Client: A tryptophan on a helix, with acidic residues nearby, is the most distinctive residue of this site. The target is a barstar family protein from Prevotella communis, possibly one domain of it, and the binder is a nanobody.

Target sequence: MASMKNMSEISFVSEFLHPTDSSSYYADILVVDSKDGLFEELNSKLAFPYFGFNWDALWDLYCDFHWIEQRYINIYHQGITQMPFHELSVYLGIVVDSCEERKNYSQHNVHFIFNSNEKDFIMDVIKKKQ

Starting nanobody: QVQLVESGGGLVQAGGSLRLSCAASGRSFSKYSSGWFRQAPGKEREFVAVVERPGSITDYAHSVKGRFTISRDNAKNTVYLQMNSLKPEDTAVYYCAVGRDFSDESDIKYWGQGTQVTVSS

Predicted starting complex, target first:
Amino acid sequence: MASMKNMSEISFVSEFLHPTDSSSYYADILVVDSKDGLFEELNSKLAFPYFGFNWDALWDLYCDFHWIEQRYINIYHQGITQMPFHELSVYLGIVVDSCEERKNYSQHNVHFIFNSNEKDFIMDVIKKKQ
Amino acid sequence: QVQLVESGGGLVQAGGSLRLSCAASGRSFSKYSSGWFRQAPGKEREFVAVVERPGSITDYAHSVKGRFTISRDNAKNTVYLQMNSLKPEDTAVYYCAVGRDFSDESDIKYWGQGTQVTVSS
């Protein structure tokens, strides 16, 4: 059940809706097929203030979104399962771990949202990291 | 913060064995992969072995498979490299490493200072 609490910030949807809300930030990550493609999309759509283009740099940014004013941060992933399995596995590990890390120190509510068509594959990858 | 201290290096005859240890001080490194790289004189640093974040998945460079065994003790924040059937070409400085992904050195967060392993013929 601890993994279910960590998963409350991870969801799967069939449509990426952006309700008008001044307290919400929306990042739409286009379909990506590589680590580099993912990093370019994240850097652009989340407006990273400084990004070293490596997994450790991403970890640091995902633990503290200090440059974003809005309380709610919604990161929509249109498609990521075309990434090589190893790269996808590392990314999803960072996603899950960052949710746990932010529990005690974050002034943001961060939601990682994925395409429902990819749910079974993504959940399988997450389970293997447990 | 994680600070890494290697030990167990030395001089050994070909065919012999050594066990390297890398103790992490400070925070637990249970959320990281941990492992070893090595650098022989005049060569680029190369991957040797990793134990991945879940603690049970391991991978090895082809040149050491079957001879080296990596293990991790999370309670002691320590990673070990058991090196058997050593060859002169294993001579190198061995670096402990902790990071998210061992396929790219830019994803290594912490490096040890290195310990010398010398295998005499």

Consultant: That residue is the target's Trp59. All structures and outcomes here are predicted rather than measured, so real binding may differ. Numbering runs sequentially along each chain, without an antibody scheme. Every mutation is in the binder, and each trial builds on the best design so far.

Client: Might the Arg100Tyr variant be expected to bind the target more poorly than the starting design?

Consultant: Yes, poorer binding is expected. An aromatic ring replaces a positive side chain in CDR3, the third binding loop. Neither design is placed reliably on the target, so contacts cannot explain the decline. Arg100 stays.

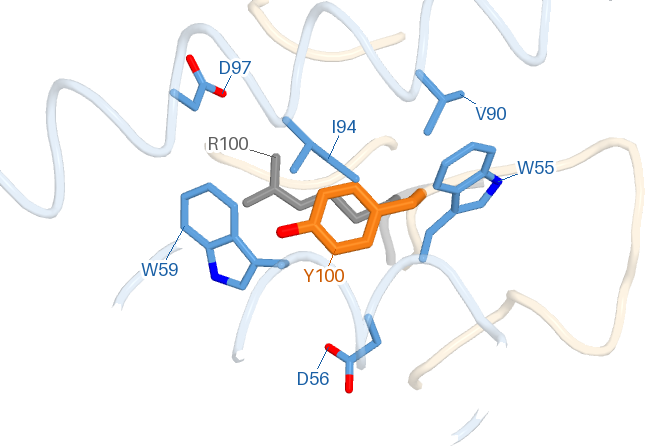
Arg100Tyr, with the old side chain in gray, the new one in orange, and target residues including Trp59, Ile94 and Asp97 in blue. These views use one predicted model apiece and draw its polar contacts as dashes; a bond that most other predictions lack is treated as absent in the text.

Client: Tell me whether Asp101Val leaves the nanobody binding better or worse than the best design so far.

Consultant: Worse, by prediction. This trades a CDR3 carboxylate for a branched hydrophobic group. The binding arrangement is uncertain before and after, so the cause is unclear, and Asp101 is retained.

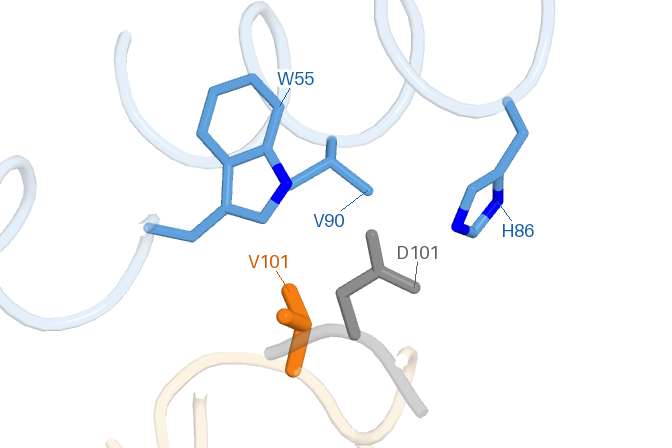
Asp101Val, shown with target Trp55, His86 and Val90.

Client: Rank Asp107Thr against the best design so far: which should bind more strongly?

Consultant: The starting design is predicted to, so it stands. Threonine keeps this CDR3 position polar while removing its charge, but neither version has dependable contacts to compare.

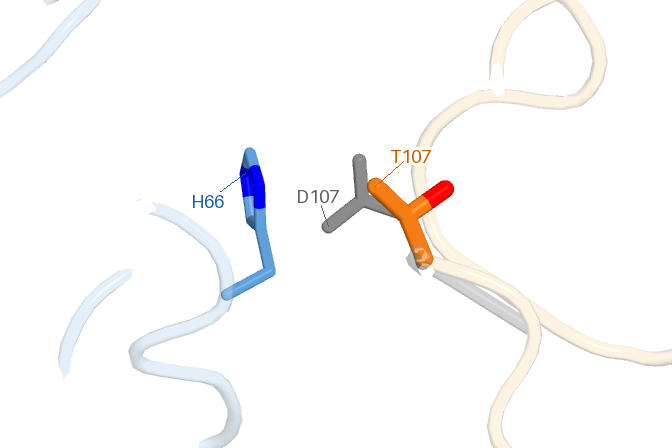
Asp107Thr with target His66, the old binder laid onto the new pose.

Client: After Lys31Gln + Tyr32Ser, does binding to the target go down?

Consultant: Yes, predicted binding goes down, and the pair is dropped. CDR1 loses a positive charge and an aromatic ring together. Their effects cannot be separated, and the nanobody's placement remains unsettled.

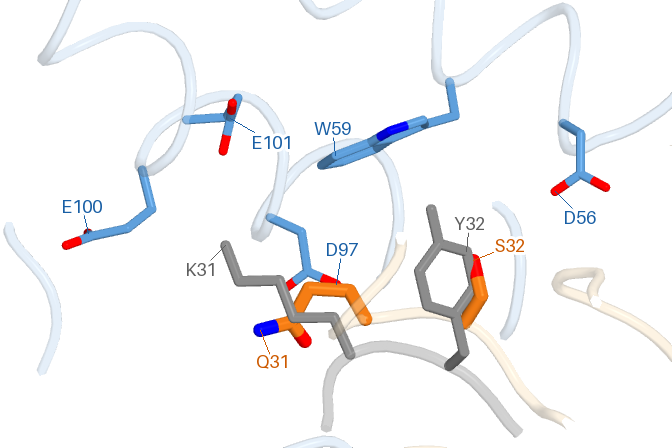
Lys31Gln + Tyr32Ser, with target residues including Trp59, Asp97 and Glu101.

Client: Choose one label for Ser106Gly: beneficial, detrimental, or neutral.

Consultant: Neutral, as modelled. Glycine removes a hydroxyl from CDR3 and generally loosens a backbone, but no clear binding mode emerges. The starting design remains the reference.

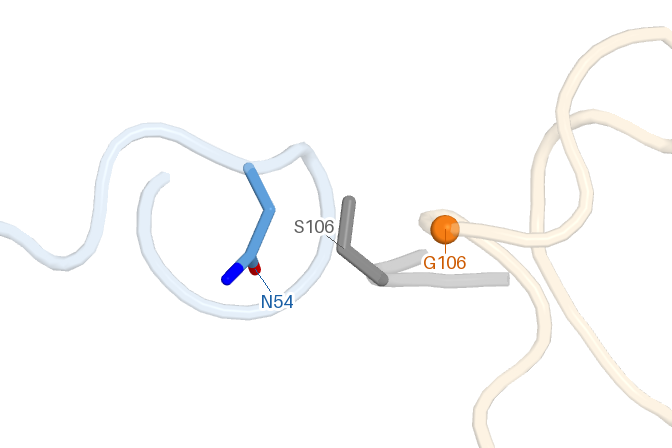
Ser106Gly, shown with target Asn54.

Client: Is the interaction with the target likely to be reinforced by Arg100Gly?

Consultant: No, it is predicted to stay about as it is, and the mutation is not kept. Removing this side chain is tolerated where tyrosine is not. With the nanobody still poorly located, that says little about what arginine could do in a defined interface.

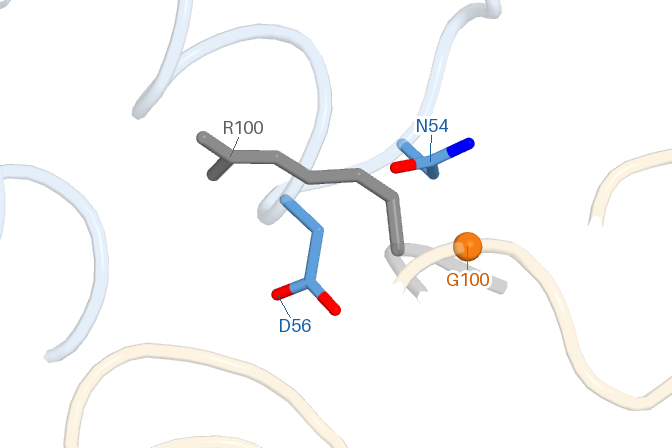
Arg100Gly with target Asn54 and Asp56, the old binder laid onto the new pose.

Client: Might Tyr32Asp be expected to weaken binding?

Consultant: Yes, weaker binding is expected, so CDR1 keeps Tyr32. An added negative charge may suit this acidic target poorly, or the ring may matter, since the trial with serine here also fares worse. No trustworthy contacts support either guess.

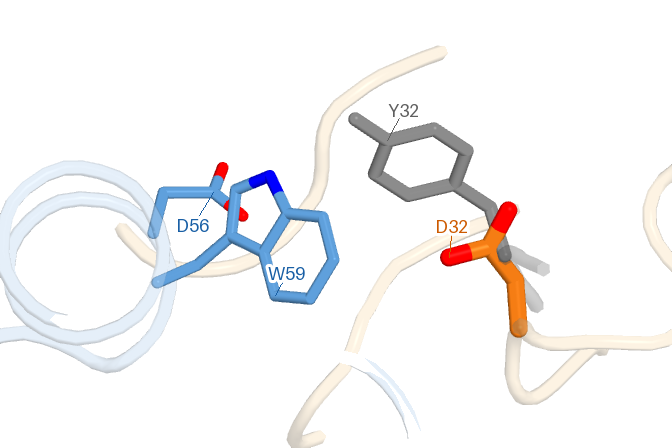
Tyr32Asp, shown with target Asp56 and Trp59.

Client: Does Lys31Tyr + Lys109Asn leave the nanobody binding better or worse than the best design so far?

Consultant: Far better, by prediction, and both mutations are carried forward. The nanobody now takes a well-defined position. In CDR1, Tyr31 lies against target Trp59, Asp97 and Glu101, hydrogen bonding to the side chain and backbone of that glutamate. In CDR3, Asn109 hydrogen bonds to target Asn54 and rests against target Asp56, which its backbone also bonds to.

Plausibly, the ring gives the tryptophan a broad packing surface while the short amide fits a polar patch. Neither mutation can take the credit alone. Both remove a lysine, so positive charge by itself seems insufficient at this acidic site.

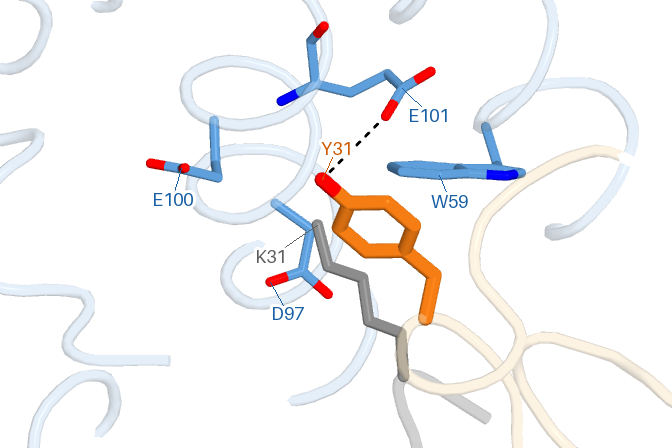
Lys31Tyr, shown with target Trp59, Asp97, Glu100 and Glu101.

Client: Rank Arg100Lys against that design: which should bind more strongly?

Consultant: The best design so far, by a wide predicted margin. In it, Arg100 lies against target Trp59, Ile94 and Asp97, forms a salt bridge with that aspartate, and hydrogen bonds to the backbone of target Gly93. Its own backbone bonds to target Asp56. With lysine, the placement becomes unreliable.

Lysine keeps the charge, so arginine's flat guanidinium group, able to pack and donate hydrogen bonds in several directions, probably matters. Glycine's neutral result belongs to a design with no defined interface to lose. Arg100 stays.

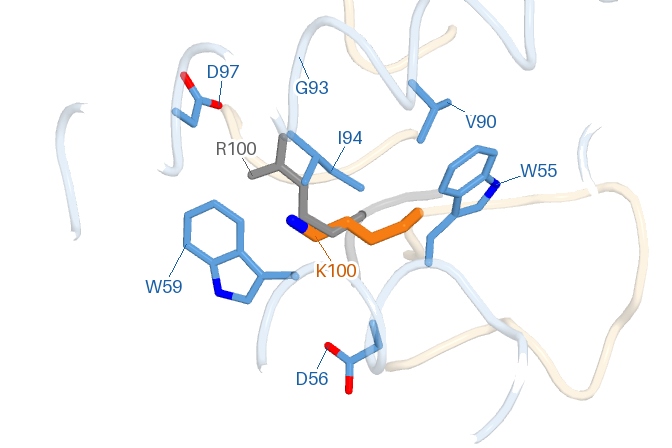
Arg100Lys, with target residues including Trp59, Gly93, Ile94 and Asp97.

Client: After Gly99Tyr, does binding go down?

Consultant: Yes, predicted binding falls sharply, and the mutation is discarded. Gly99 in CDR3 only grazes target Asp56, and the tyrosine variant has no settled position. A large ring may crowd this spot or distort the loop beside the binder's Arg100.

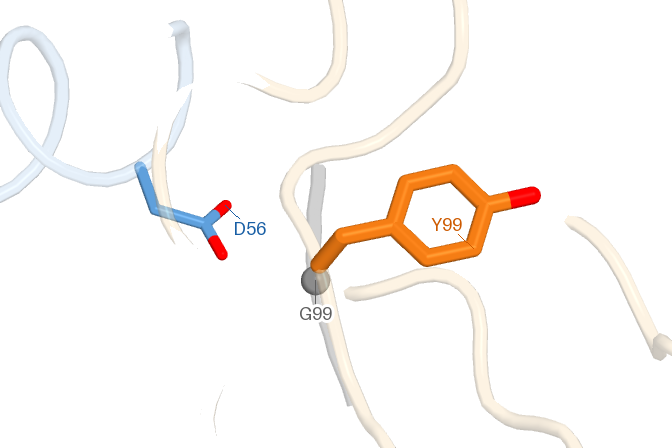
Gly99Tyr with target Asp56, the variant laid onto the earlier design's pose.

Client: Which label fits Pro54Ile: beneficial, detrimental, or neutral?

Consultant: Beneficial in the prediction, so it joins the best design so far. Pro54 in CDR2 rests against target Lys129, whereas isoleucine makes no consistent target contact. The contacts therefore don't explain the gain. Freeing the backbone from proline's ring might help, but that is conjecture.

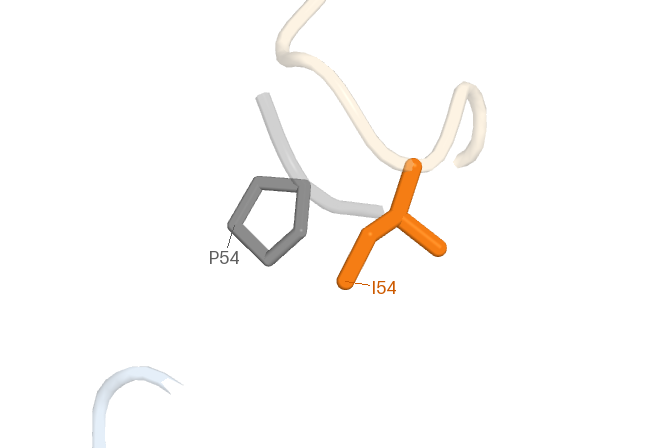
Pro54Ile, the old binder laid onto the new pose, with no target residue close enough to draw.

Client: Is the interaction likely to be reinforced by Asn109Trp + Tyr110Phe?

Consultant: No, it is predicted to be severely undermined, and neither is kept. Beforehand, Asn109 bonds to target Asn54 and Asp56, while its CDR3 neighbour Tyr110 leans on target Asp56 and hydrogen bonds to target Asp60. The variant cannot be placed with confidence. Tryptophan puts bulk where a small amide fits, and phenylalanine lacks tyrosine's hydroxyl, so either or both could be responsible.

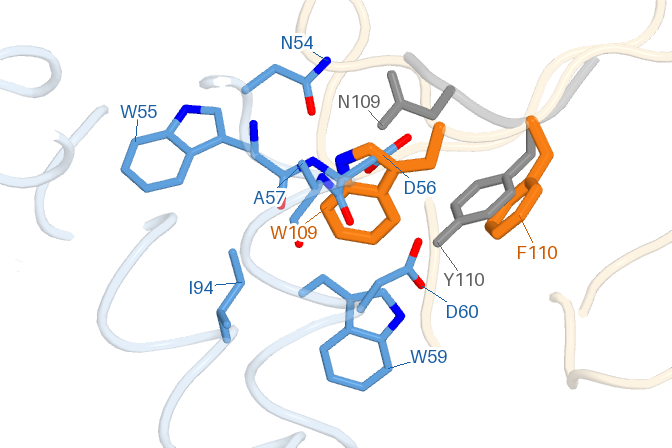
Asn109Trp + Tyr110Phe laid onto the earlier design's pose, with target residues including Asn54, Asp56 and Asp60.

Client: Might the Gly99Ser variant be expected to bind more poorly?

Consultant: No, it is expected to bind better, and Ser99 is carried forward. Where glycine just brushes target Asp56, serine hydrogen bonds to it, and the binder's Tyr110 gains a bond to that aspartate's backbone. In exchange, binder Ser106 loses its backbone bond to target Asn54, and binder Asp107 loses its packing and hydrogen bond with target Trp55.

A closer fit around target Asp56 seems to outweigh those losses. Taken with the tyrosine trial, this suggests position 99 has room for a small hydrogen bond donor but not a large one.

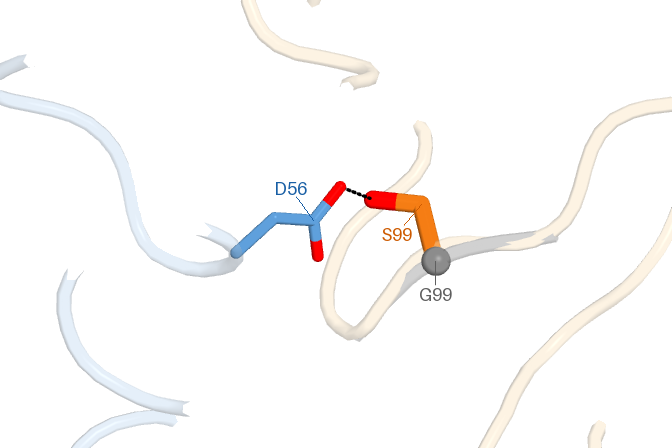
Gly99Ser, shown with target Asp56.

Client: Tell me whether Asp107Met + Tyr110Arg leaves binding better or worse than in the best design so far.

Consultant: Far worse, as computed, so both are dropped. Asp107 forms a salt bridge with target Lys35 and touches target Asn54, and methionine keeps only the latter contact. Tyr110 packs against and hydrogen bonds to target Asp56 and Asp60, whereas arginine offers just a salt bridge to Asp60. The binder's Asn109 also loses its hold on target Asn54 and Asp56. The new charge pair apparently cannot replace that network, though the loss cannot be assigned to either mutation.

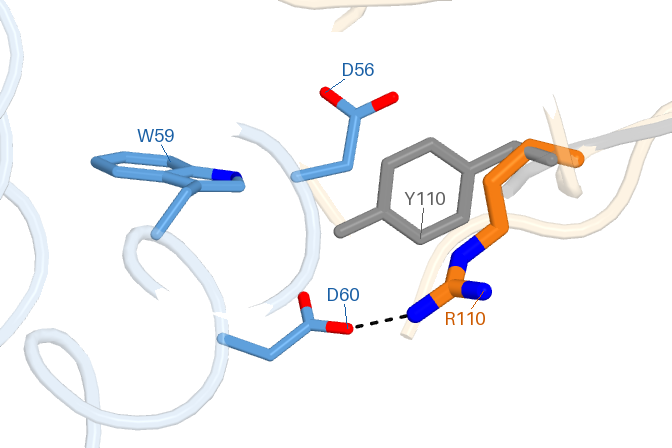
Tyr110Arg, shown with target Asp56, Trp59 and Asp60.

Client: Between Arg53Ser and the best design so far, which should bind more strongly?

Consultant: The best design so far is predicted to, so Arg53 stays. It reaches from CDR2 to form a salt bridge with target Asp97. Serine, short and uncharged, makes no lasting contact, which probably explains the decline. Binder Ile54 picks up packing against target Lys129, apparently without making up the difference.

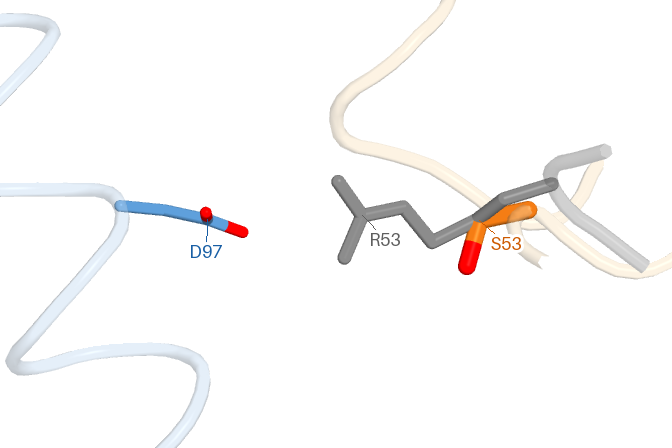
Arg53Ser, shown with target Asp97.

Client: With Tyr110His, does binding go down?

Consultant: Yes, modelled binding drops steeply, and Tyr110 is retained. Histidine still sits against target Asp56, but loses the bond to its backbone, along with the packing and hydrogen bond to target Asp60. This trial isolates position 110, and suggests that a smaller polar ring lacks the reach to engage both aspartates.

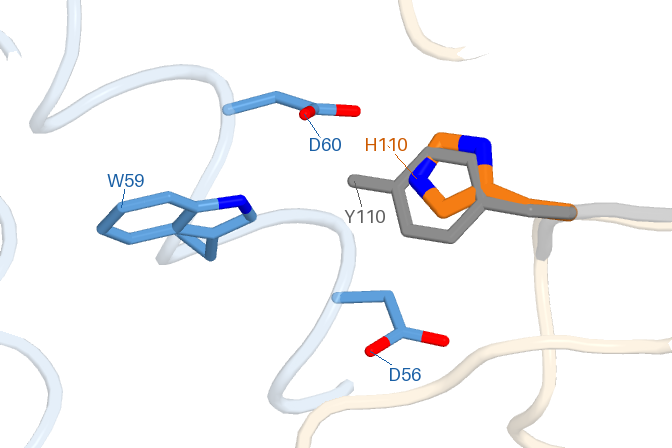
Tyr110His, shown with target Asp56, Trp59 and Asp60.

Client: Choose one label for Tyr31Asn + Ile108Val: beneficial, detrimental, or neutral.

Consultant: Strongly detrimental, by prediction, and neither is kept. Tyr31 lies against target Trp59, Asp97 and Glu101 and bonds to the glutamate, while Ile108 in CDR3 only skims target Asp56. The variant has no dependable binding mode. Losing the ring is the more obvious suspect, but Ile108 could support the loop's shape, and the trial does not separate them.

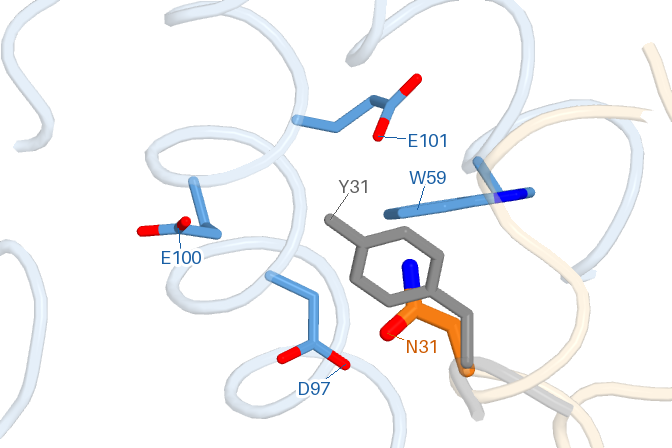
Tyr31Asn laid onto the earlier design's pose, with target Trp59, Asp97, Glu100 and Glu101.

Client: Which design is best overall?

Consultant: The one carrying Lys31Tyr + Pro54Ile + Gly99Ser + Lys109Asn. It is predicted to bind far better than the start, with a confidently modelled interface.

Final sequence: QVQLVESGGGLVQAGGSLRLSCAASGRSFSYYSSGWFRQAPGKEREFVAVVERIGSITDYAHSVKGRFTISRDNAKNTVYLQMNSLKPEDTAVYYCAVSRDFSDESDINYWGQGTQVTVSS

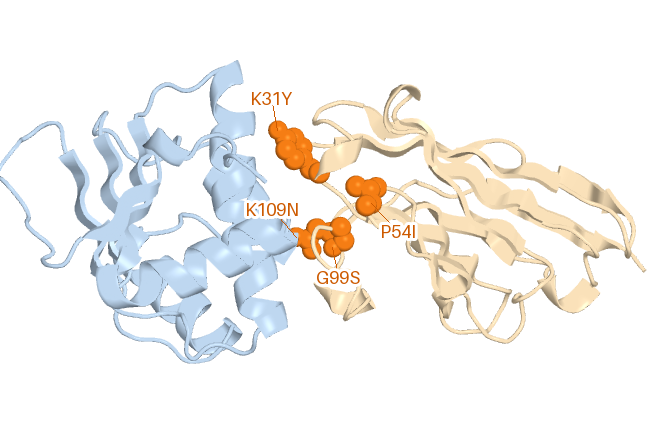
The whole final complex, with the target pale blue, the binder pale orange, and side chains that differ from the start as orange spheres.

Client: What does this target want from a binder?

Consultant: Around target Trp59, the predictions favor flat side chains that can both pack and make polar bonds: the binder's Tyr31, Tyr32 and Arg100. Binder Arg27 also lies against the tryptophan and forms salt bridges with target Asp60 and Glu101, though no trial tests it. Target Asp97 pairs with arginines at binder positions 53 and 100.

Around target Asn54, Asp56 and Asp60, they favor closely fitted hydrogen bonding groups in the binder: a small serine at 99, asparagine at 109 and tyrosine at 110. The evidence for positions 31 and 109 comes only from paired mutations. The favored design also keeps Asp101, bonded to target His86, and Asp107, paired with target Lys35. Isoleucine is preferred to proline at binder position 54, for unclear reasons.

The predictions argue against bulk at 99, a short neutral residue at 53, and seemingly mild substitutes such as lysine at 100 or histidine at 110. At this acidic site, they favor positive charge where the side chain's shape and hydrogen bonds also fit.